User: How does a small binder grip a surface crowded with carboxylates, where any buried charge needs a partner to replace the water it loses? The target is a putative beta-lactamase-inhibitor-like PepSY-like domain-containing protein from Bacteroidota.

Target sequence: MKKNILSLLAVASLIFSTSSCNSDDSDSPEVIVEITELPEQSRTFLETNFNGFLVNRVTKDISSIDEYYEIFINNGITIDFNQTGEWTEVDGNGQSIPTGFIDEDIVNYTSMNFPSFPIENIDKKLYGYDVDLTNNTELRFDTSGNYIGLGN

Starting minibinder, 87 residues: DRLLREFLRELRRVVRRNTAEAADIFLRRAVRRLSLEQLRQILRELEAIAKARAKNKRGPGYYSRRVRKMMRKLERYIRARERRQRQ

The two are predicted to dock like this:
């Protein structure tokens, strides 16, 4: 009886200690992190495509697959990365975005068919890409960059 | 509740401001300060805002990308808290 009581108390103490610490720390699953925590490919993406812009904030949300890291650029552009550091969305948030990382067939299609409305948002999908233009036109492309229809 | 009413007023300002920075700051404050039931009420207000915009015929079923992103983030935060409370 004495041994069993002590065993129960020891287990309860360990569970309480770990549960309490984790609960308090995880009340906000999204945290601000340093840019150095980003995977190397994300930092390279930023250097290549957003050279000359300042990063205001980097957030991490371990509960998200497609929005695991989010970058807030000082001009209001946001970039989302998955956990391995591959980009999943680039949003101009009311402005055009750099297009150097976008499949050339997509860029050519939009510039030829919608010359007055540059790309404002690109979002990776299982079928390919959703592209929003600055006039709120929504276009769909497959993984090879072929136009497959209008979004709704 | 006075705290929830304060956050609902601020939410309307954040949606009008329509910036990613304001939305992110708002959601982080809400998750830190509000209960699970209060967060569900914030989500319902976002859904109502999105629904009202669709009725204004800017497009069938249209929601702004920012309001939809706020809803996705808030849904993840609510689910994470629900899991902790069940444990």
């Amino acid at each position: 009886m004495k041994k069993n009581i002590l065993s129960l108390l020891a287990v309860a103490s360990l569970i309480f200690s770990t549960s309490s610490c984790n609960s308090d720390d995880s009340d906000s699953p999204e945290v601000i992190v340093e840019i150095t925590e980003l995977p190397e490919q994300s930092r390279t993406f930023l250097e290549t495509n957003f050279n000359g812009f300042l990063v205001n904030r980097v957030t991490k949300d371990i509960s998200s697959i497609d929005e695991y890291y989010e970058i807030f650029i000082n001009n209001g552009i946001t970039i989302d990365f998955n956990q391995t550091g591959e980009w999943t969305e680039v949003d101009g948030n009311g402005q055009s975005i750099p297009t150097g990382f976008i499949d050339e067939d997509i860029v050519n299609y939009t510039s030829m068919n919608f010359p007055s409305f540059p790309i404002e948002n690109i979002d990776k999908k299982l079928y390919g890409y959703d592209v929003d233009l600055t006039n709120n036109t929504e276009l769909r492309f497959d993984t090879s960059g072929n136009y497959i229809g209008l979004g709704n | 509740d006075r705290l929830l009413r304060e956050f609902l007023r601020e939410l309307r300002r954040v949606v009008r401001r329509n910036t990613a920075e304001a939305a992110d700051i708002f959601l982080r404050r809400a998750v830190r300060r509000l209960s699970l039931e209060q967060l569900r009420q914030i989500l319902r207000e976002l859904e109502a805002i999105a629904k009202a915009r669709a009725k204004n015929k800017r497009g069938p079923g249209y929601y702004s990308r920012r309001v939809r992103k706020m809803m996705r983030k808030l849904e993840r935060y609510i689910r994470a808290r629900e899991r902790r409370q069940r444990q």

Reply: This one sets lysines and arginines from helix 4 against the acids, while helix 2 meets a more mixed patch. All structures and outcomes here are computed, with no experimental confirmation.

User: Binder Arg65 forms salt bridges with target Asp91, Glu120 and Asp132, and Ala80 rests against target Pro29. Does Arg65Phe + Ala80Lys push predicted affinity up or down?

Reply: Far down. No reliable binding arrangement emerges, plausibly because phenylalanine cannot balance that acidic cluster, though Lys80 may contribute.

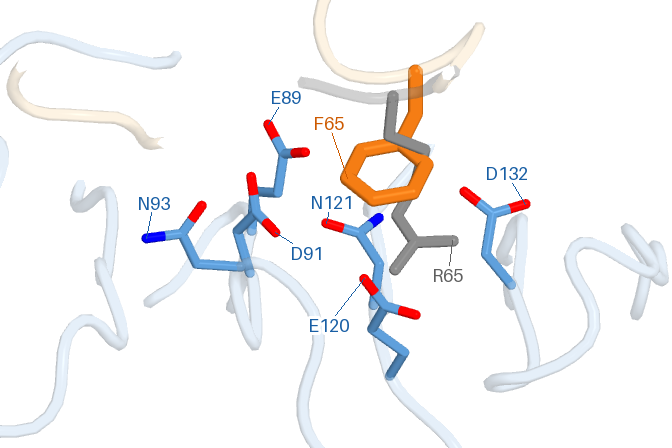
Arg65Phe near target Asp91, Glu120 and Asp132, with the old side chain gray, the new one orange and target residues blue. These views use one predicted model apiece and draw its polar contacts as dashes; a bond that most other predictions lack is treated as absent in the text.

User: Binder Arg66 hydrogen-bonds to target Asn93, and Arg81 grazes target Asp27. Is modelled binding stronger or weaker for Arg66Thr + Arg81Tyr?

Reply: Much weaker. Neither new residue holds a contact, the binder shifts, and its Tyr77 loses a hydrogen bond to target Glu30. Arg66 may help position the helix.

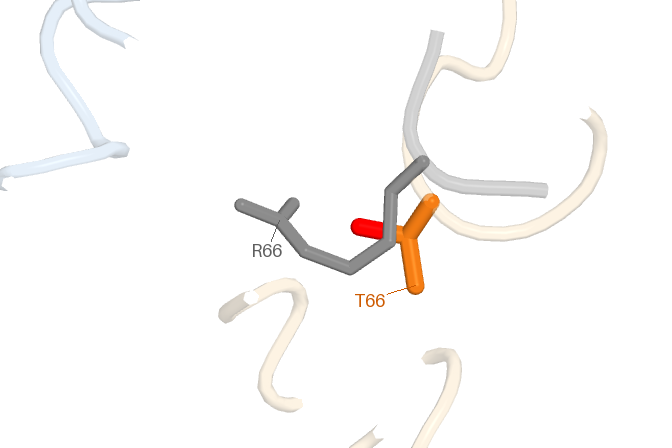
Arg66Thr, with the parent overlaid on the mutant's pose.

User: Binder Glu21 pairs with target Arg57, Lys69 with target Glu70 and Asp80, and Arg65 with its acidic cluster. Would Glu21Asp + Arg65Lys + Lys69Gln help or hurt the predicted interaction?

Reply: Hurt, badly, leaving the placement uncertain. Glutamine lacks charge, and lysine probably cannot span several acids as arginine's broad guanidinium group does.

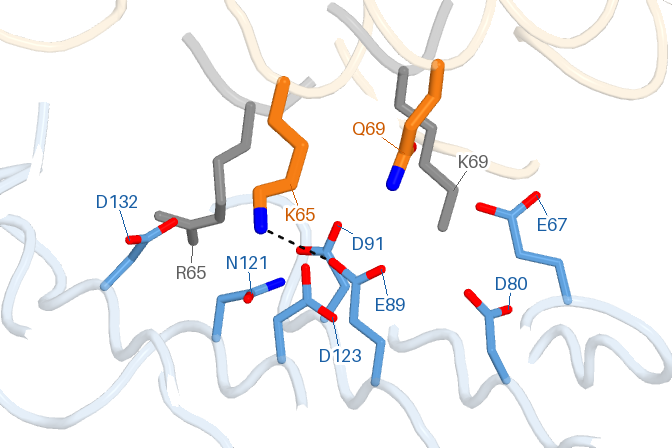
Arg65Lys + Lys69Gln near target Asp80, Asp91 and Asp132.

User: Binder Arg66, Arg72 and Arg84 engage target Asn93, Glu67 and Asp27, respectively. Does Arg66His + Arg72Lys + Arg84Asn sacrifice computed binding strength?

Reply: Yes, a great deal. His66 and Lys72 keep those partners, but Asn84 loses the salt bridge. Reduced positive charge may outweigh the contacts gained elsewhere.

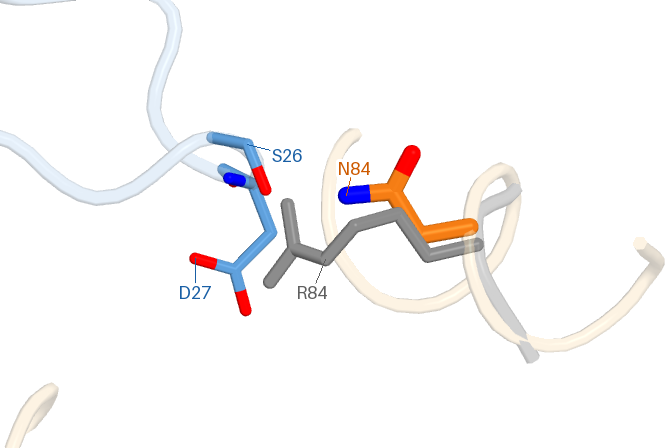
Arg84Asn beside target Ser26 and Asp27, with the parent overlaid.

User: Binder Arg28 lies against target Ile32, Arg76 bridges target Asp61 and Glu67, and Arg84 pairs with target Asp27. Which way does Arg28Gln + Arg76Gln + Arg84Trp move expected affinity?

Reply: Sharply down. The binder sits differently, with Gln76 bonding to target Asp132 and the other replacements disengaged. The lost salt bridges probably help set the parent's orientation.

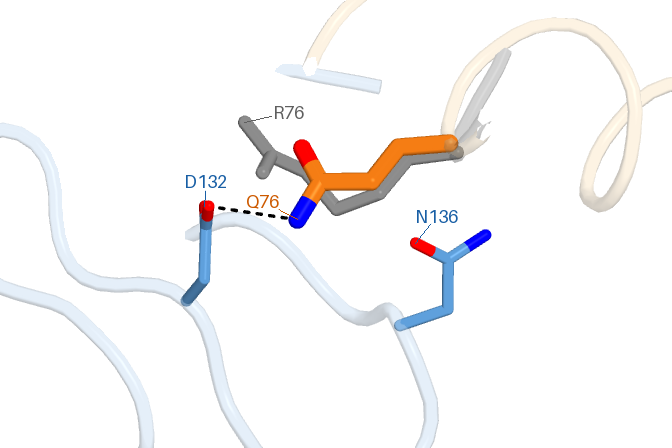
Arg76Gln near target Asp132 and Asn136, with the parent overlaid.

User: Binder Lys69 pairs with target Glu70 and Asp80, and Arg72 with target Glu67. Pick the word for predicted binding of Lys69Arg + Arg72Asn: stronger or weaker?

Reply: Weaker, by far, with no dependable docking. Asparagine cannot form the salt bridge, and arginine may fit position 69 less well.

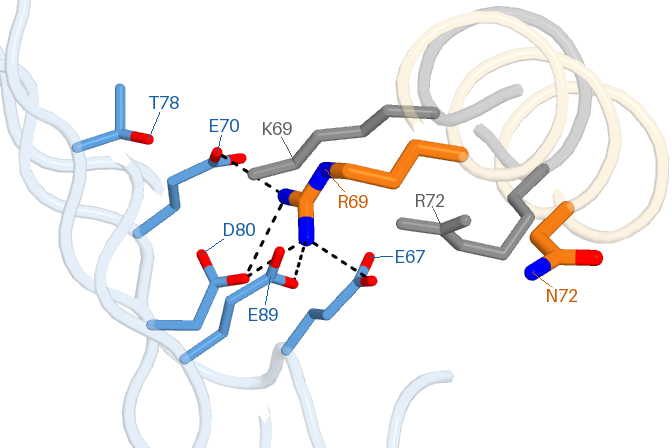
Lys69Arg + Arg72Asn near target Glu67, Glu70 and Asp80.

User: Would Lys69Met + Arg84Glu, changing the partners of target Glu70, Asp80 and Asp27, help or hurt the modelled interaction?

Reply: Hurt, severely. The mutant has no convincing placement. Methionine presumably leaves acids unpaired, while glutamate brings repulsion.

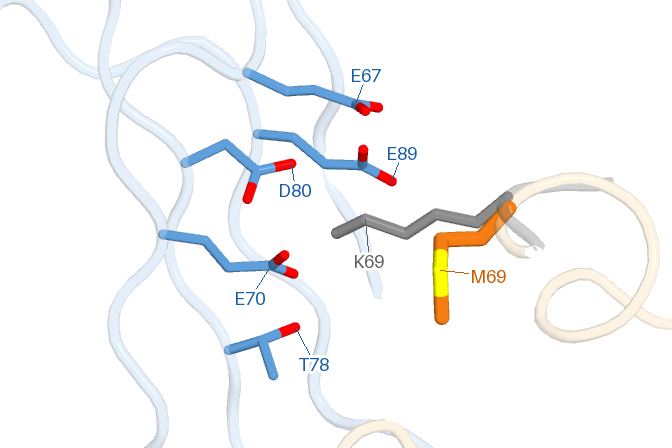
Lys69Met overlaid on the parent's pose, near target Glu70 and Asp80.

User: Binder Glu21 pairs with target Arg57, and Lys69 and Arg84 with those same acids. Does Glu21Asp + Lys69Pro + Arg84Gln sacrifice predicted strength?

Reply: Yes, heavily, and the contacts cannot be trusted. Beyond the lost charges, proline probably disrupts helix 4, since it lacks a backbone amide hydrogen.

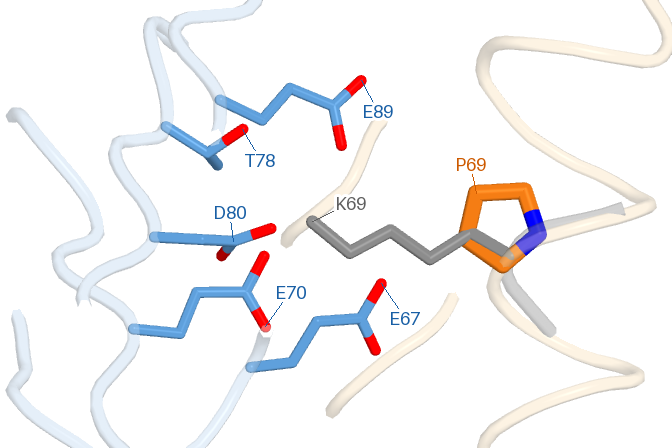
Lys69Pro overlaid on the parent's pose, near target Glu70 and Asp80.

User: Binder Arg28 touches target Ile32, Arg76 target Asp61 and Glu67, and Ala80 target Pro29. Does Arg28Glu + Arg76Glu + Ala80Leu send computed affinity up or down?

Reply: Steeply down, without a credible arrangement. Glu76 facing two acids is a likely cause, though its effect is not isolated.

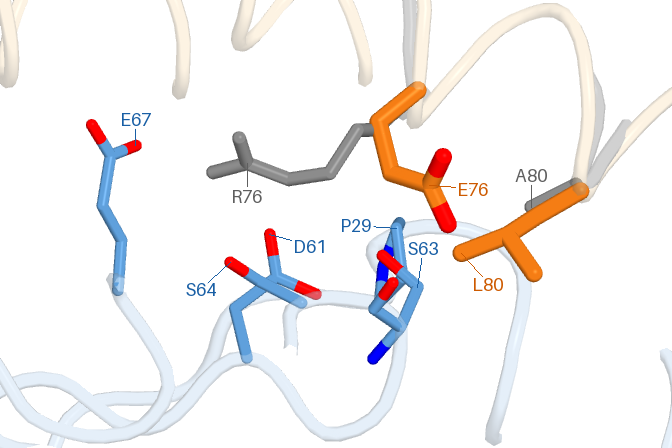
Arg76Glu + Ala80Leu overlaid on the parent's pose, near target Pro29, Asp61 and Glu67.

User: Binder Arg28 meets target Ile32, Arg65 the acidic cluster, and Arg66 target Asn93. Should we expect stronger or weaker binding from Arg28His + Arg65Val + Arg66Leu?

Reply: Far weaker is the prediction. Docking is again uncertain, as in the earlier mutants lacking Arg65, which suggests its salt bridges matter.

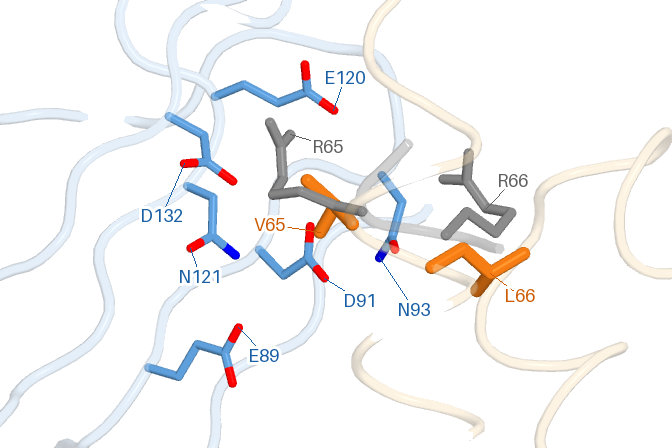
Arg65Val + Arg66Leu near target Asp91, Asn93 and Glu120.

User: Binder Asp24 contacts target Arg57 and Phe72, close to target Glu30. Binder Arg66 and Arg84 hold target Asn93 and Asp27. Would Asp24Thr + Arg66His + Arg84Lys help or hurt predicted binding?

Reply: Hurt. Thr24 still touches target Phe72 and His66 bonds to target Asp91 and Asn93, but Lys84 only brushes the surface. Both salt bridges to target Arg57 disappear, perhaps outweighing any relief of repulsion.

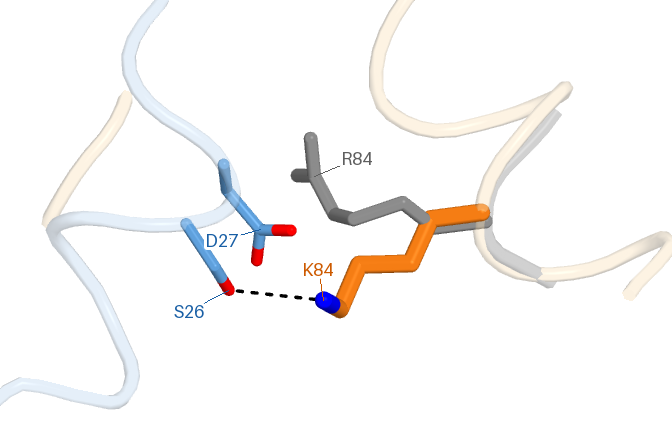
Arg84Lys beside target Ser26 and Asp27, with the parent overlaid.

User: Binder Tyr77 covers target Pro29 and Glu30, Arg66 bonds to target Asn93, and Lys69 bridges its two acids. Does Arg66Asn + Lys69His + Tyr77Asn cost modelled strength?

Reply: Yes, greatly. No clear pose remains, probably because charge and aromatic packing are lost together.

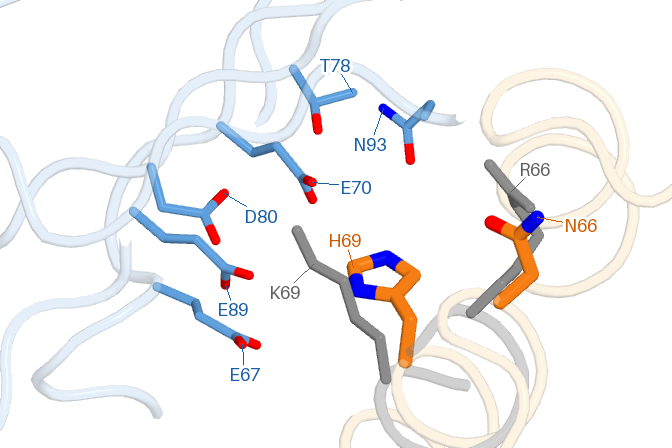
Lys69His + Arg66Asn overlaid on the parent's pose, near target Glu70, Asp80 and Asn93.

User: I'd welcome your opinion on Arg66Gln + Lys69Arg, at the positions contacting target Asn93, Glu70 and Asp80. Is predicted affinity up or down?

Reply: Down. Yet Gln66 bonds to target Asp91 and Asn93, and Arg69 keeps both acids while adding target Glu89. The contacts don't explain this loss.

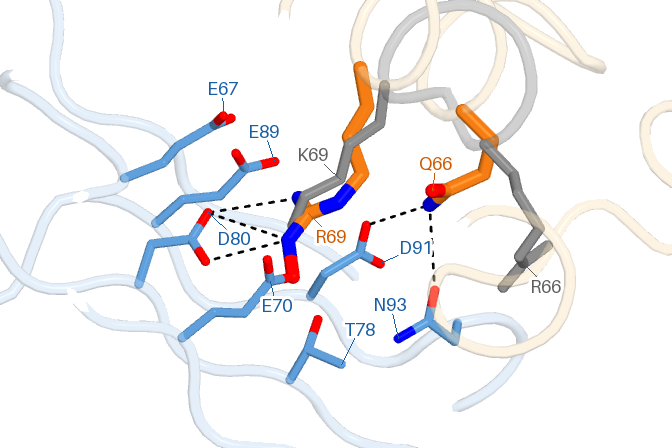
Lys69Arg + Arg66Gln near target Glu70, Asp80, Glu89 and Asn93.

User: Binder Arg28 touches target Ile32 near the like charge of target Arg57. Binder Tyr77 lies on target Pro29 and hydrogen-bonds to target Glu30. Is computed binding stronger or weaker with Arg28Tyr + Tyr77Trp?

Reply: Stronger, and this mutant becomes the parent. Tyr28 keeps the packing without the repulsion. Trp77 covers target Pro29, Glu30 and Asp61, hydrogen-bonding to the last. Either replacement could explain the gain, which comes despite binder Glu21 trading its salt bridge for a hydrogen bond to target Asn56.

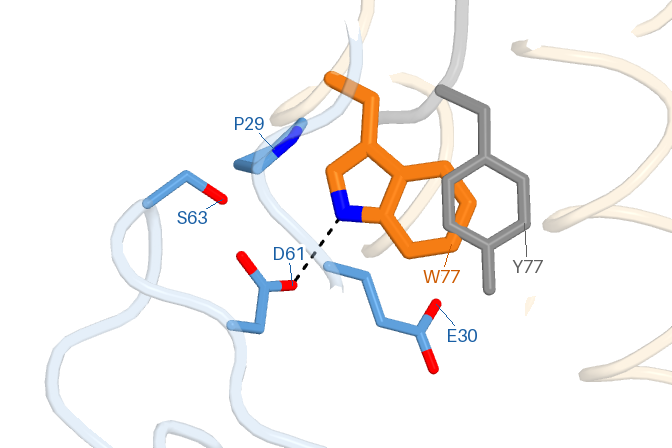
Tyr77Trp among target Pro29, Glu30, Asp61 and Ser63.

User: Binder Asn18 and Ala22 make no lasting target contact, while Gly61 bonds through its backbone to target Asn136. Would Asn18Gly + Ala22Gln + Gly61Arg help or hurt the predicted interaction?

Reply: Help, and all three carry forward into the new parent. Arg61 keeps the backbone bond, adds salt bridges to target Asp132 and Glu138, and hydrogen-bonds to target Asn152. That reach plausibly helps, although Gly18 and Gln22, still off the interface, could contribute through the fold.

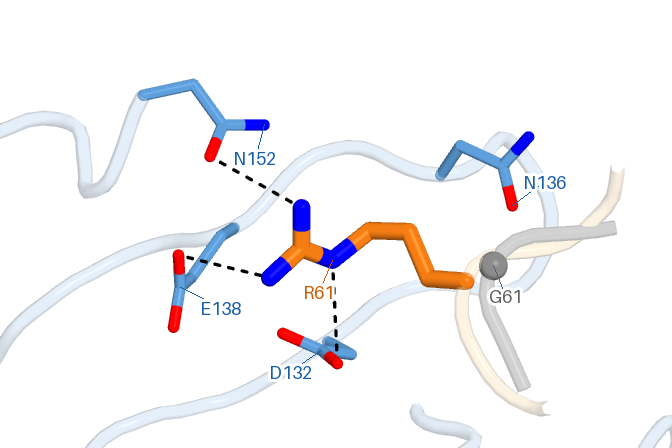
Gly61Arg among target Asp132, Asn136, Glu138 and Asn152.

User: Binder Glu21 now touches target Asn56, Arg57 and Phe72, Lys73 pairs with target Glu70, and Arg81 skims target Asp27. Does Glu21Met + Lys73Gln + Arg81Tyr sacrifice expected strength?

Reply: Yes, a lot, and the binder's position becomes unreliable. Losing Glu21's hydrogen bond and Lys73's salt bridge may be responsible.

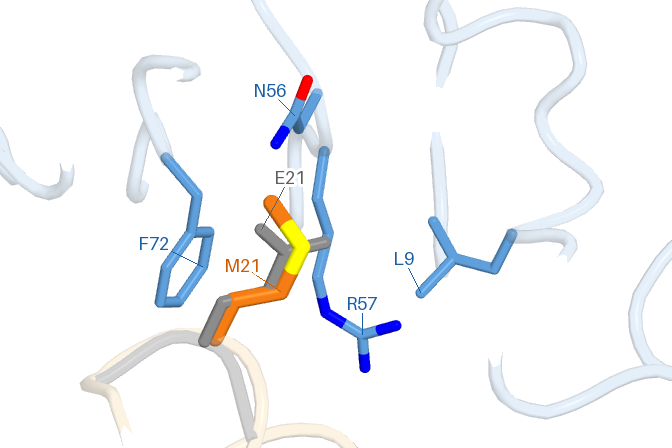
Glu21Met overlaid on the parent's pose, near target Asn56, Arg57 and Phe72.

User: Binder Ile49, in helix 3, has no persistent target contact, and Ala80 now just grazes target Pro29. Does Ile49Val + Ala80Val push modelled affinity up or down?

Reply: Neither direction, it seems, so the parent stays. Val49 remains uninvolved and Val80 only brushes target Asp27 and Ser63, suggesting these modest changes are peripheral.

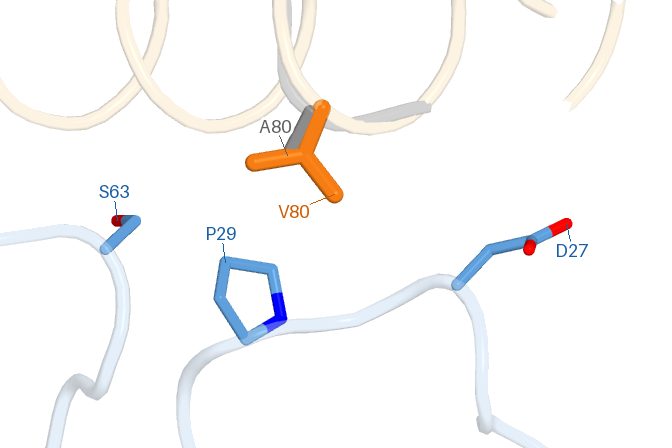
Ala80Val near target Asp27, Pro29 and Ser63.

User: Which design is best overall?

Reply: The one carrying Asn18Gly + Ala22Gln + Arg28Tyr + Gly61Arg + Tyr77Trp. Its interface is confidently modelled, and its predicted binding is far better than the starting design's.

Sequence: DRLLREFLRELRRVVRRGTAEQADIFLYRAVRRLSLEQLRQILRELEAIAKARAKNKRGPRYYSRRVRKMMRKLERWIRARERRQRQ

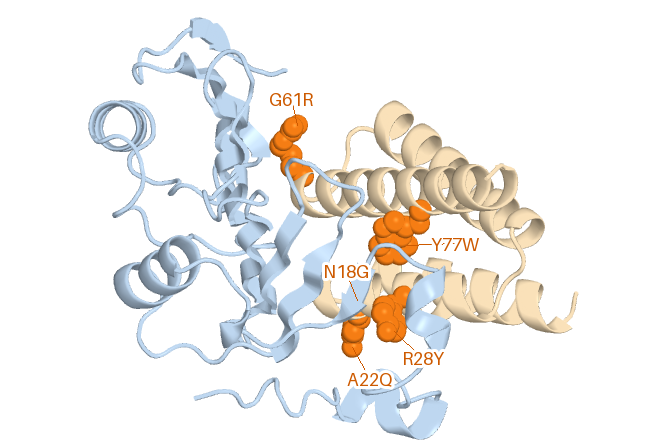
The whole complex, with the target pale blue, the binder pale orange and side chains differing from the start as orange spheres.

User: What does this target want from a binder?

Reply: The predictions favor a positive stripe along helix 4. Binder Arg61 meets target Asp132 and Glu138; Arg65 meets target Asp91, Glu120 and Asp132; Lys69 and Lys73 share target Glu70; and Arg72 and Arg76 share target Glu67. Beside it, they favor aromatic side chains, with Tyr28 on target Ile32 and Trp77 over target Pro29 and Asp61, while binder Glu21 and Asp24 stay acidic near target Arg57.

They disfavor neutralizing or reversing the stripe's charges, or putting proline within it. Even mutants that include lysine and arginine swaps fare worse, and extra contacts do not guarantee a gain. Because every mutant combines replacements, the preference at any one position remains an inference.